# Substitutions in a minibinder against a jujube pectinesterase inhibitor domain

The target is a pectinesterase inhibitor domain-containing protein from Ziziphus jujuba.

Target sequence: MKPISSVSVPIFACLFLTEFHATNARGLIKKACETSLHKGLCVATLKADRDYKGAKLHDLAEIVLKAATSNGTALRKEVEQLLKERTDTSVESALKDCKENYNDAVSQLEKSKQALENKRYNVVNTWVTAAMNDADSCEQGFKEQADKDSTIAQKTFIFGQLCSAVLAVTNKAAAGATVSV

Starting minibinder: DADEELAELQQALKEMRSLARRARREGSDELIRRLIEVFERAYESFDHPEFRAMLRNTFINLLERVLRRRAR

A model of the two together, with the target as the first chain:
């Protein structure tokens, strides 16, 4: 290729390289999300991060884990904020339980990040599964003790689906590492 | 088909979580036995390795939480 300083690189060559990486990434995202419990959320989450372009399965696992961690952290703050407000006894009890669940879930996702950085995929699966179960506990607590249509219950469902996406993408990354395909 | 398998997996996970939550709350050995039975039936009904791994990992986490509560 000729030096870029003379604008000798055609604009079309740059567009082809960008499109080639984006097309490969879309196919990889479909594979990565294949076993996610909410495929549409998994795909949308990965595409929302520009780092998906040129990413491998391991990088996609890092992207979706980052998204799940950010989502859980925001929900932890929202639950803490709601507990500062006056609520009836049943909603307060449900919020206190969810606060504990989100404290655990965020800690578990942070441990998952360290495990993922070291490519210890089984350890990632263990911690993310625990975070999913914390999300379920919070969601069901609202259905049993408070308003099942609450914003917290709805957001917690989404957080749980993000955790499912982490498991799905991590499992694909683990399979690729063992088979070297 | 794959969407039906995912729906069945989601139902099995939901049932296991419900039983584990009740077992923790009530301290019931019968609910622990039911949790084990639901896991075993679901685990044997799926051939897909990733679905089996999800079931196993969920079951282990739920059972550990139930047993940890009882050790107190």
């Amino acid at each position: 290729m000729k030096p870029i300083s003379s604008v000798s690189v055609p604009i079309f060559a740059c567009l082809f390289l960008t499109e080639f990486h984006a097309t490969n990434a879309r196919g990889l995202i479909k594979k990565a999300c294949e076993t996610s419990l909410h495929k549409g959320l998994c795909v949308a989450t990965l595409k929302a991060d520009r780092d998906y372009k040129g990413a491998k399965l391991h990088d996609l696992a890092e992207i979706v884990l980052k998204a799940a961690t950010s989502n859980g952290t925001a929900l932890r703050k929202e639950v803490e904020q709601l507990l500062k407000e006056r609520t009836d006894t049943s909603v307060e009890s449900a919020l206190k339980d969810c606060k504990e669940n989100y404290n655990d879930a965020v800690s578990q996702l942070e441990k998952s990040k360290q495990a993922l950085e070291n490519k210890r995929y089984n350890v990632v699966n263990t911690w993310v599964t625990a975070a999913m179960n914390d999300a379920d506990s919070c969601e069901q607590g609202f259905k049993e003790q408070a308003d099942k249509d609450s914003t917290i219950a709805q957001k917690t469902f989404i957080f749980g689906q993000l955790c499912s996406a982490v498991l799905a993408v991590t499992n694909k990354a683990a399979a690729g590492a063992t088979v070297s395909v | 088909d794959a969407d039906e398998e995912l729906a069945e997996l989601q139902q099995a996970l939901k049932e296991m979580r419900s039983l584990a939550r009740r077992a923790r709350r009530e301290g019931s050995d019968e609910l622990i036995r039911r949790l084990i039975e639901v896991f075993e039936r679901a685990y044997e009904s799926f051939d897909h390795p990733e679905f089996r791994a999800m079931l196993r990992n969920t079951f282990i986490n739920l059972l550990e939480r139930v047993l940890r509560r009882r050790a107190r």

Structures and outcomes alike are computed rather than measured, so every statement about binding is a prediction.

## Helix 1 and the target's Asn133 and Leu37 regions

The first mutant combines R17V in binder helix 1 with N61H in helix 3, and is predicted to be tolerated, about level with the start. Arg17 hydrogen-bonds to target Asn133 and rests against Asp136, whereas Val17 lies across Asn133, Asp136, Ser137 and Gln140. His61 trades the asparagine's hydrogen bond to target Asn133 for bonds to Asp134 and the Ala130 backbone. The binder also shifts: its Lys14 and Arg21 gain salt bridges, while its Gln10 leaves target Leu37. These changes may cancel out, and the start remains the running best.

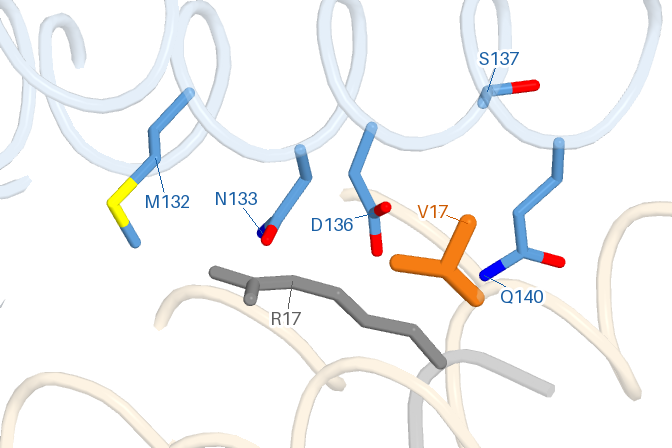
R17V is shown with the old side chain in gray, the new one in orange, and target residues including Asn133, Asp136 and Gln140 in blue. These views use one predicted model apiece and draw its polar contacts as dashes; the description keeps to bonds found in a majority of the models.

R17V alone makes the design less likely to bind, by the model. Valine cannot supply the arginine's hydrogen bond to target Asn133, and no reliable placement of the binder emerges. Comparison with the first mutant suggests that His61 compensates for the loss.

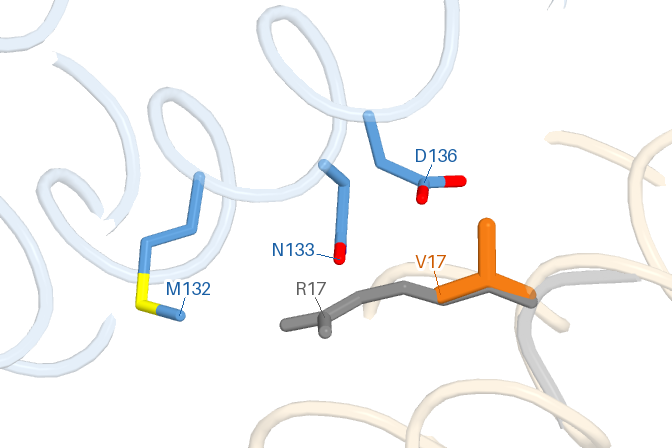
R17V is overlaid on the earlier design's pose beside target Met132, Asn133 and Asp136.

The helix 1 pair L6F and L9I is predicted to be damaging. Binder Leu6 rests against target Lys39, and Leu9 only grazes target Leu37. An aromatic ring or a β-branched side chain may fit poorly here, but the mutant's placement is uncertain and neither substitution is tested alone.

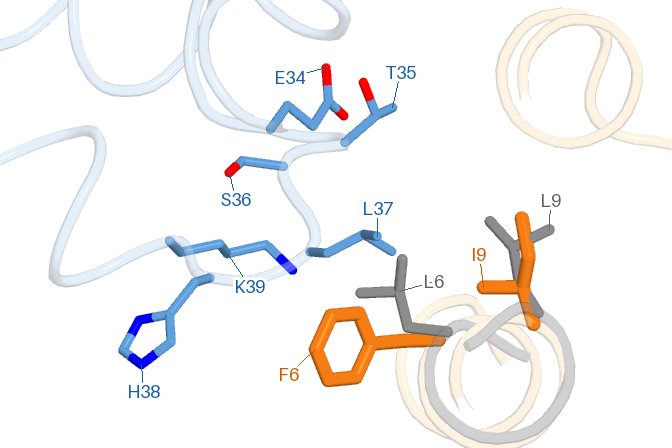
L6F and L9I are shown along the target stretch from Glu34 to Lys39.

## Helix 3 and the surface from Leu167 to Asp134

Combining E50H with N61H is predicted to be advantageous, and this mutant becomes the running best. Binder Glu50 has a hydrogen bond to target Thr35 and a salt bridge with Lys172. His50 gives up both, but stays against Thr35 and Asn171 and reaches the nonpolar Leu167. Binder His61 lies on target Ala130 and Asn133 and hydrogen-bonds to Asp134, a role suited to a ring that can both pack and donate a hydrogen bond.

Between these positions, binder Met54, Asn57 and Thr58 gain contacts with target Leu167, Thr129 and Asn133, respectively, although binder Arg65 loses its bond to the Ala130 backbone. Helix 3 appears better seated, but the credit cannot be divided between the substitutions.

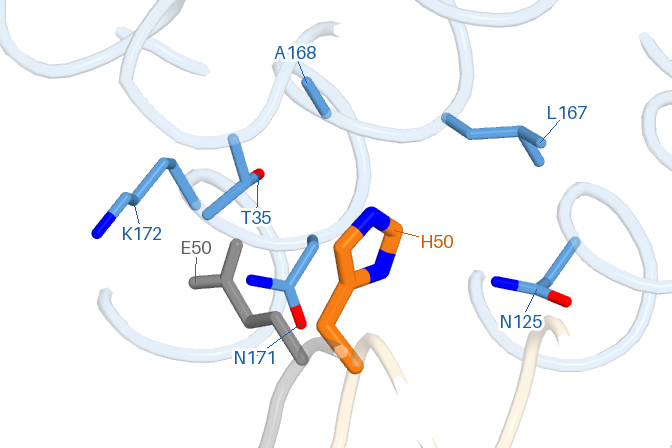
E50H is shown with target Thr35, Leu167, Asn171 and Lys172.

With N57T, the design is far less likely to bind, by the model. Binder Asn57 hydrogen-bonds to target Asn125 and leans on Thr129. The mutant has no dependable bound structure, but the shorter, branched threonine plausibly cannot reach as far as the amide does.

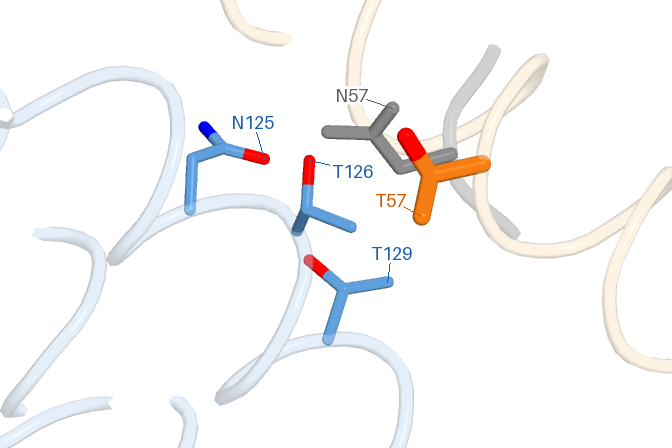
N57T is shown facing target Asn125, Thr126 and Thr129.

M54I is predicted to be strongly advantageous and is carried forward. Both side chains sit against target Leu167, and the only added contact is between binder Asn57 and target Thr126. The contacts alone hardly explain so large an effect. One possibility is that isoleucine, more compact and less flexible than methionine, fits this nonpolar spot more snugly.

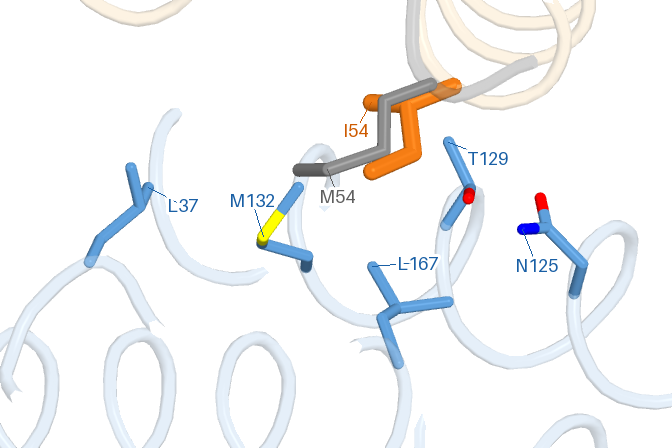
M54I is shown among target Leu37, Thr129, Met132 and Leu167.

## The target helix around Asn133 and Asp136

Made on the design that now carries His50, Ile54 and His61, R17V is predicted to be advantageous and joins the running best. Arginine's hydrogen bond to target Asn133 and salt bridge with Asp136 give way to valine packing against Asn133, Asp136 and Ser137. Binder Lys14 takes over the Asp136 salt bridge and gains a backbone hydrogen bond with target Gln140. Binder Leu6 also meets target Leu37, while binder Arg21 loses its packing against Glu144.

Since the same substitution is predicted to damage the starting design, its value depends on context. The remodeled helix 3 may hold target Asn133 well enough to make the arginine dispensable.

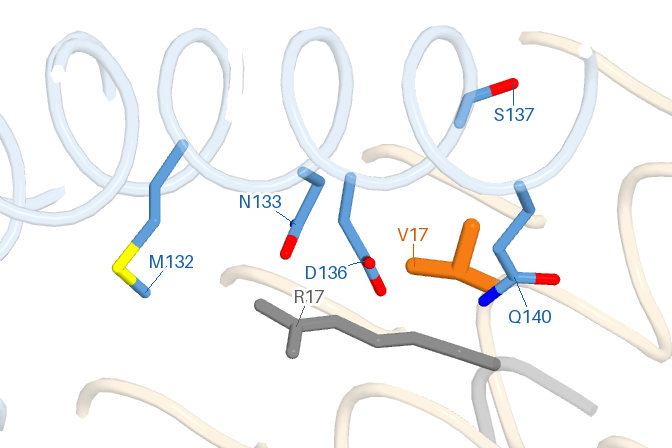
R17V is shown against target Asn133, Asp136, Ser137 and Gln140.

V17M leaves the design much less likely to bind, by the model. Valine lies directly on the target helix at Asn133, Asp136 and Ser137, and the methionine mutant cannot be placed with confidence. Methionine may need more room without offering the polar bonds that let the long arginine occupy this site.

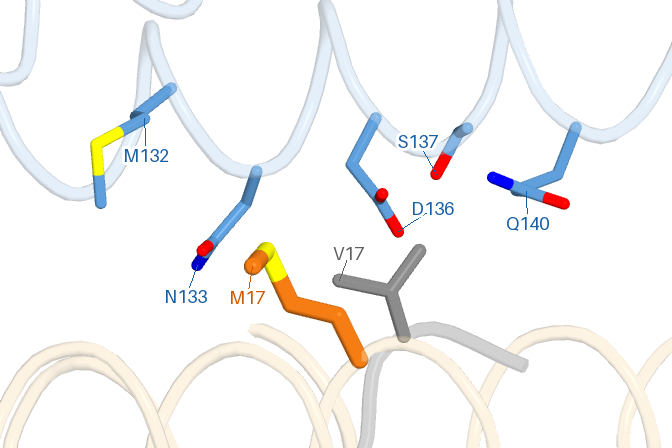
V17M is shown near target Asn133, Asp136 and Ser137.

In helix 3, L62A is predicted to be tolerated, with essentially no change. Binder Leu62 only brushes target Asn133, and alanine makes no lasting contact, so this side chain seems to contribute little to the interface. The running best keeps leucine.

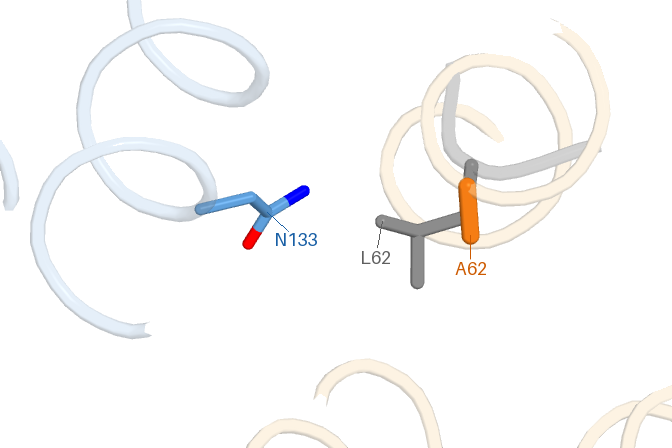
L62A is shown beside target Asn133.

## Across the face formed by helices 1 and 3

Together, I54E and R68Y are predicted to be severely damaging. Binder Ile54 sits on target Leu167, whereas Arg68 is only just within reach of target Asp104. A charge against leucine is the more obvious suspect, but the mutant yields no trustworthy structure and the tyrosine may contribute.

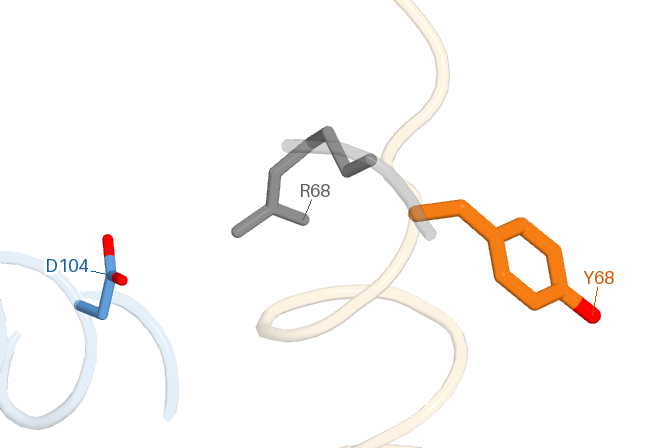
R68Y is overlaid on the earlier design's pose near target Asp104.

The V17T mutant is far less likely to bind, by the model. Threonine is nearly the shape of valine, hydrogen-bonds to target Asp136, and lies against Asp136, Ser137 and Gln140. However, it no longer covers Asn133, and binder Asn57 loses contact with target Thr126. These modest changes explain the result only in part. The new hydrogen bond may not repay the cost of removing water from the hydroxyl.

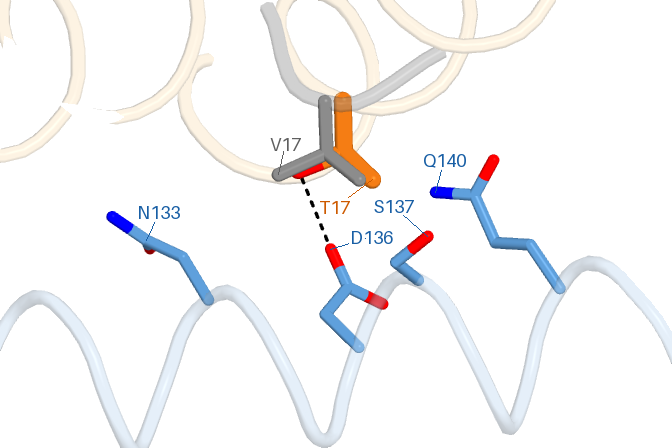
V17T is shown with target Asn133, Asp136, Ser137 and Gln140.

A53R is predicted to be highly damaging. Binder Ala53 makes only glancing contact with target Asn125, the hydrogen-bond partner of binder Asn57. With arginine the binding arrangement is unresolved, perhaps because the long side chain crowds a place where the helices approach closely.

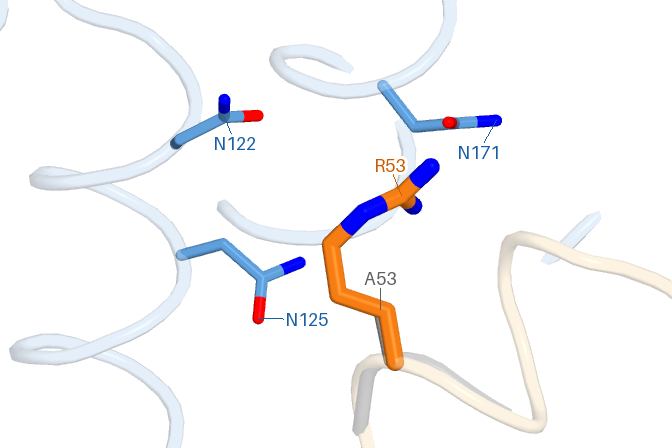
A53R is overlaid on the earlier design's pose among target Asn122, Asn125 and Asn171.

In helix 1, L13E makes binding much less likely, by the model. Binder Leu13 lightly touches target Met132 and Asp136, and the mutant finds no convincing placement. Glutamate could be repelled by Asp136, or losing the leucine could loosen the binder's own helical packing.

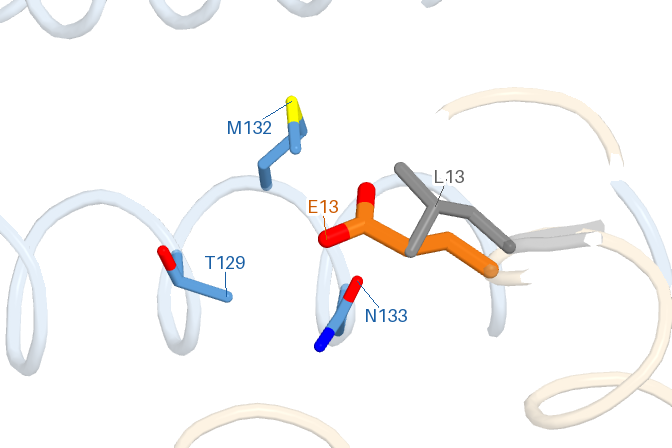
L13E is shown opposite target Thr129, Met132 and Asn133.

Pairing V17M with S18Q is predicted to be strongly damaging. Binder Ser18 skims target Gln140, next to the patch that Val17 covers, and the mutant's contacts cannot be assigned. V17M alone has a similar outcome, so glutamine evidently offers no rescue, though its own effect is unknown.

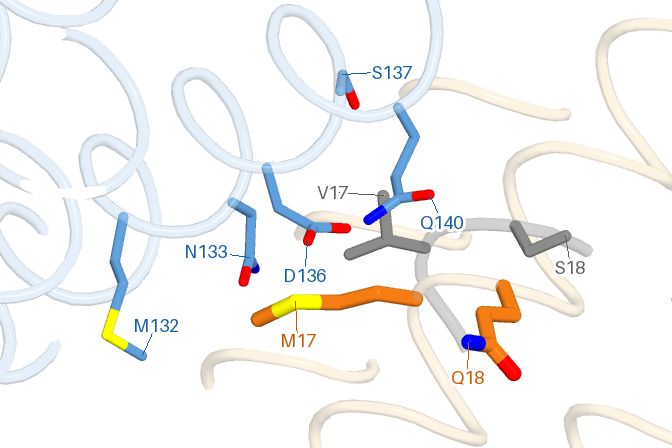
V17M and S18Q are shown with target Asn133, Asp136, Ser137 and Gln140.

The mutant carrying H48R and I54T is far less likely to bind, by the model. His48, in a binder loop, has marginal contact with target Thr35, while Ile54 meets target Leu167. Threonine keeps isoleucine's branching but is smaller and more polar, which may weaken that nonpolar contact. No reliable complex results, and the effects of the two substitutions cannot be separated.

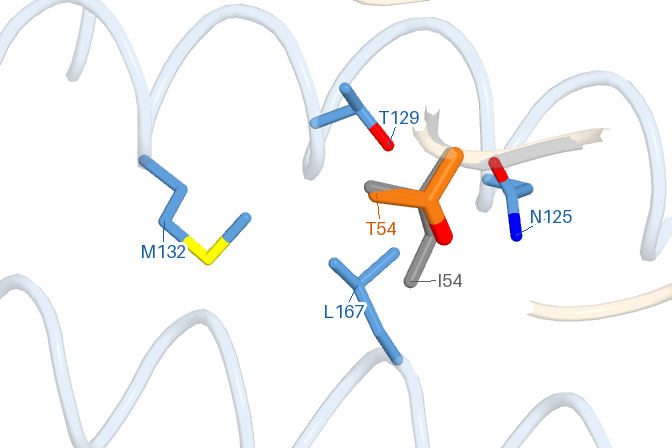
I54T is overlaid on the earlier design's pose near target Thr129, Met132 and Leu167.

R25K with F51D is predicted to be very damaging. Binder Arg25 forms a salt bridge with target Glu144, and binder Phe51 rests on target Thr35. Lysine preserves the positive charge, whereas aspartate replaces a large nonpolar ring with a small anion. F51D is thus the likelier cause on chemical grounds, although it is not isolated and the mutant's position on the target is uncertain.

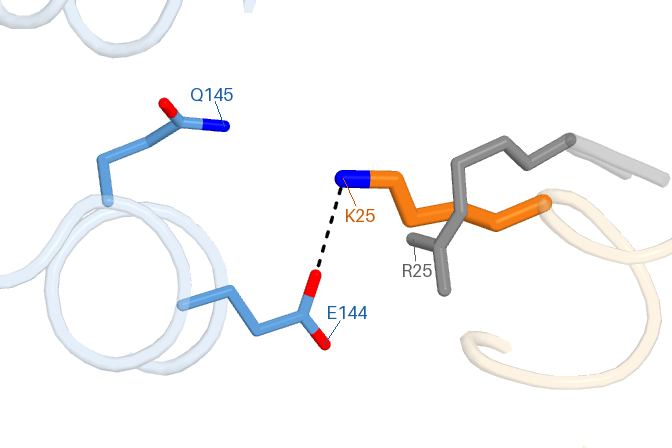
R25K is shown beside target Glu144 and Gln145.

With T58S, the design is about as likely to bind as before, by the model. Serine retains the hydrogen bond to target Asn133 but loses threonine's packing there, while binder Leu62 gains packing on the same residue. The hydroxyl appears to be the useful feature. Thr58 stays in the running best.

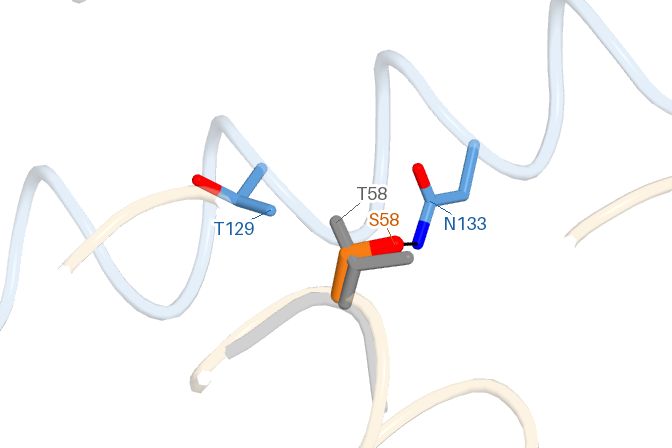
T58S is shown with target Thr129 and Asn133.

V17Y is predicted to be severely damaging. In place of valine's compact fit against target Asn133, Asp136 and Ser137, the mutant has no well-defined binding arrangement. The rigid tyrosine ring is probably too bulky to lie between the helices and, unlike arginine, cannot readily bend aside.

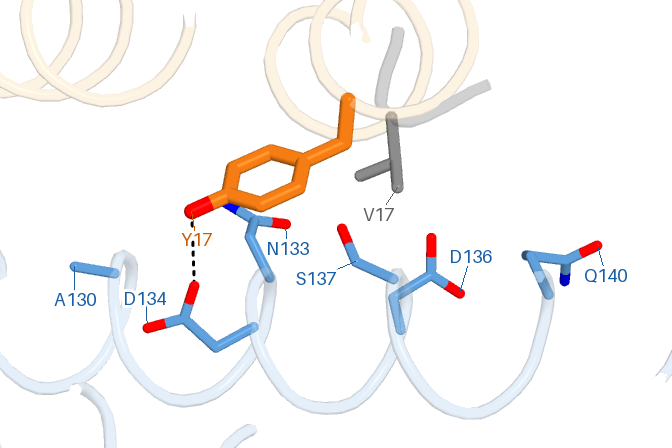
V17Y is shown among target Asn133, Asp134, Asp136, Ser137 and Gln140.

## The interface as a whole

The overall best design carries R17V, E50H, M54I and N61H. By the model, it is far more likely to bind than the start, and its interface is predicted with confidence.

Final sequence: DADEELAELQQALKEMVSLARRARREGSDELIRRLIEVFERAYESFDHPHFRAILRNTFIHLLERVLRRRAR

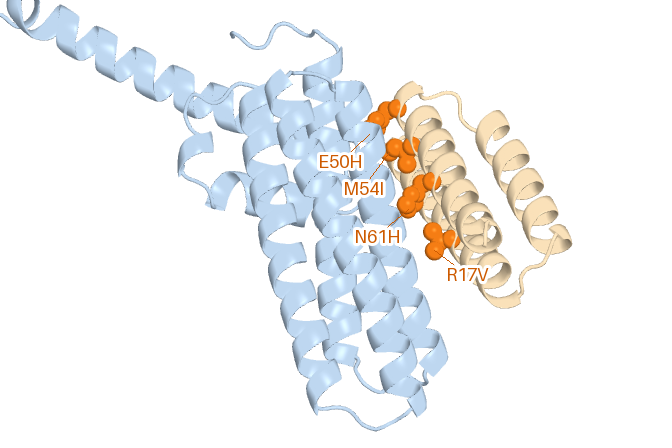
The final complex is shown with the target in pale blue, the binder in pale orange, and the side chains that differ from the start as orange spheres.

The predictions favor a binder whose helix 3 combines nonpolar packing with well-placed hydrogen bonds. Position 54 does best with a compact hydrophobic side chain, isoleucine, against target Leu167, while the rings of His50 and Phe51 cover target Thr35. Further along, the favored groups are an amide at 57 for target Asn125, a hydroxyl at 58 for Asn133, and histidine at 61 for Asp134. Position 62 can be trimmed to alanine.

On helix 1, the predictions favor small, nonpolar valine at 17, once helix 3 carries its substitutions. Around it, binder Lys14, Arg21 and Arg25 pair with the target's acidic Asp136, Asp97 and Glu144, as Arg65 on helix 3 does with Asp104 and Asp134, although none of these binder residues is tested alone. Binder Leu6 and Gln10 rest on the target loop at Leu37.

The predictions argue against methionine, tyrosine or threonine at 17, threonine at 57, glutamate at 13 and arginine at 53, even though the last two positions make little contact with the target. Polar or charged replacements at 51 and 54 also look unfavorable, on the weaker evidence of paired substitutions.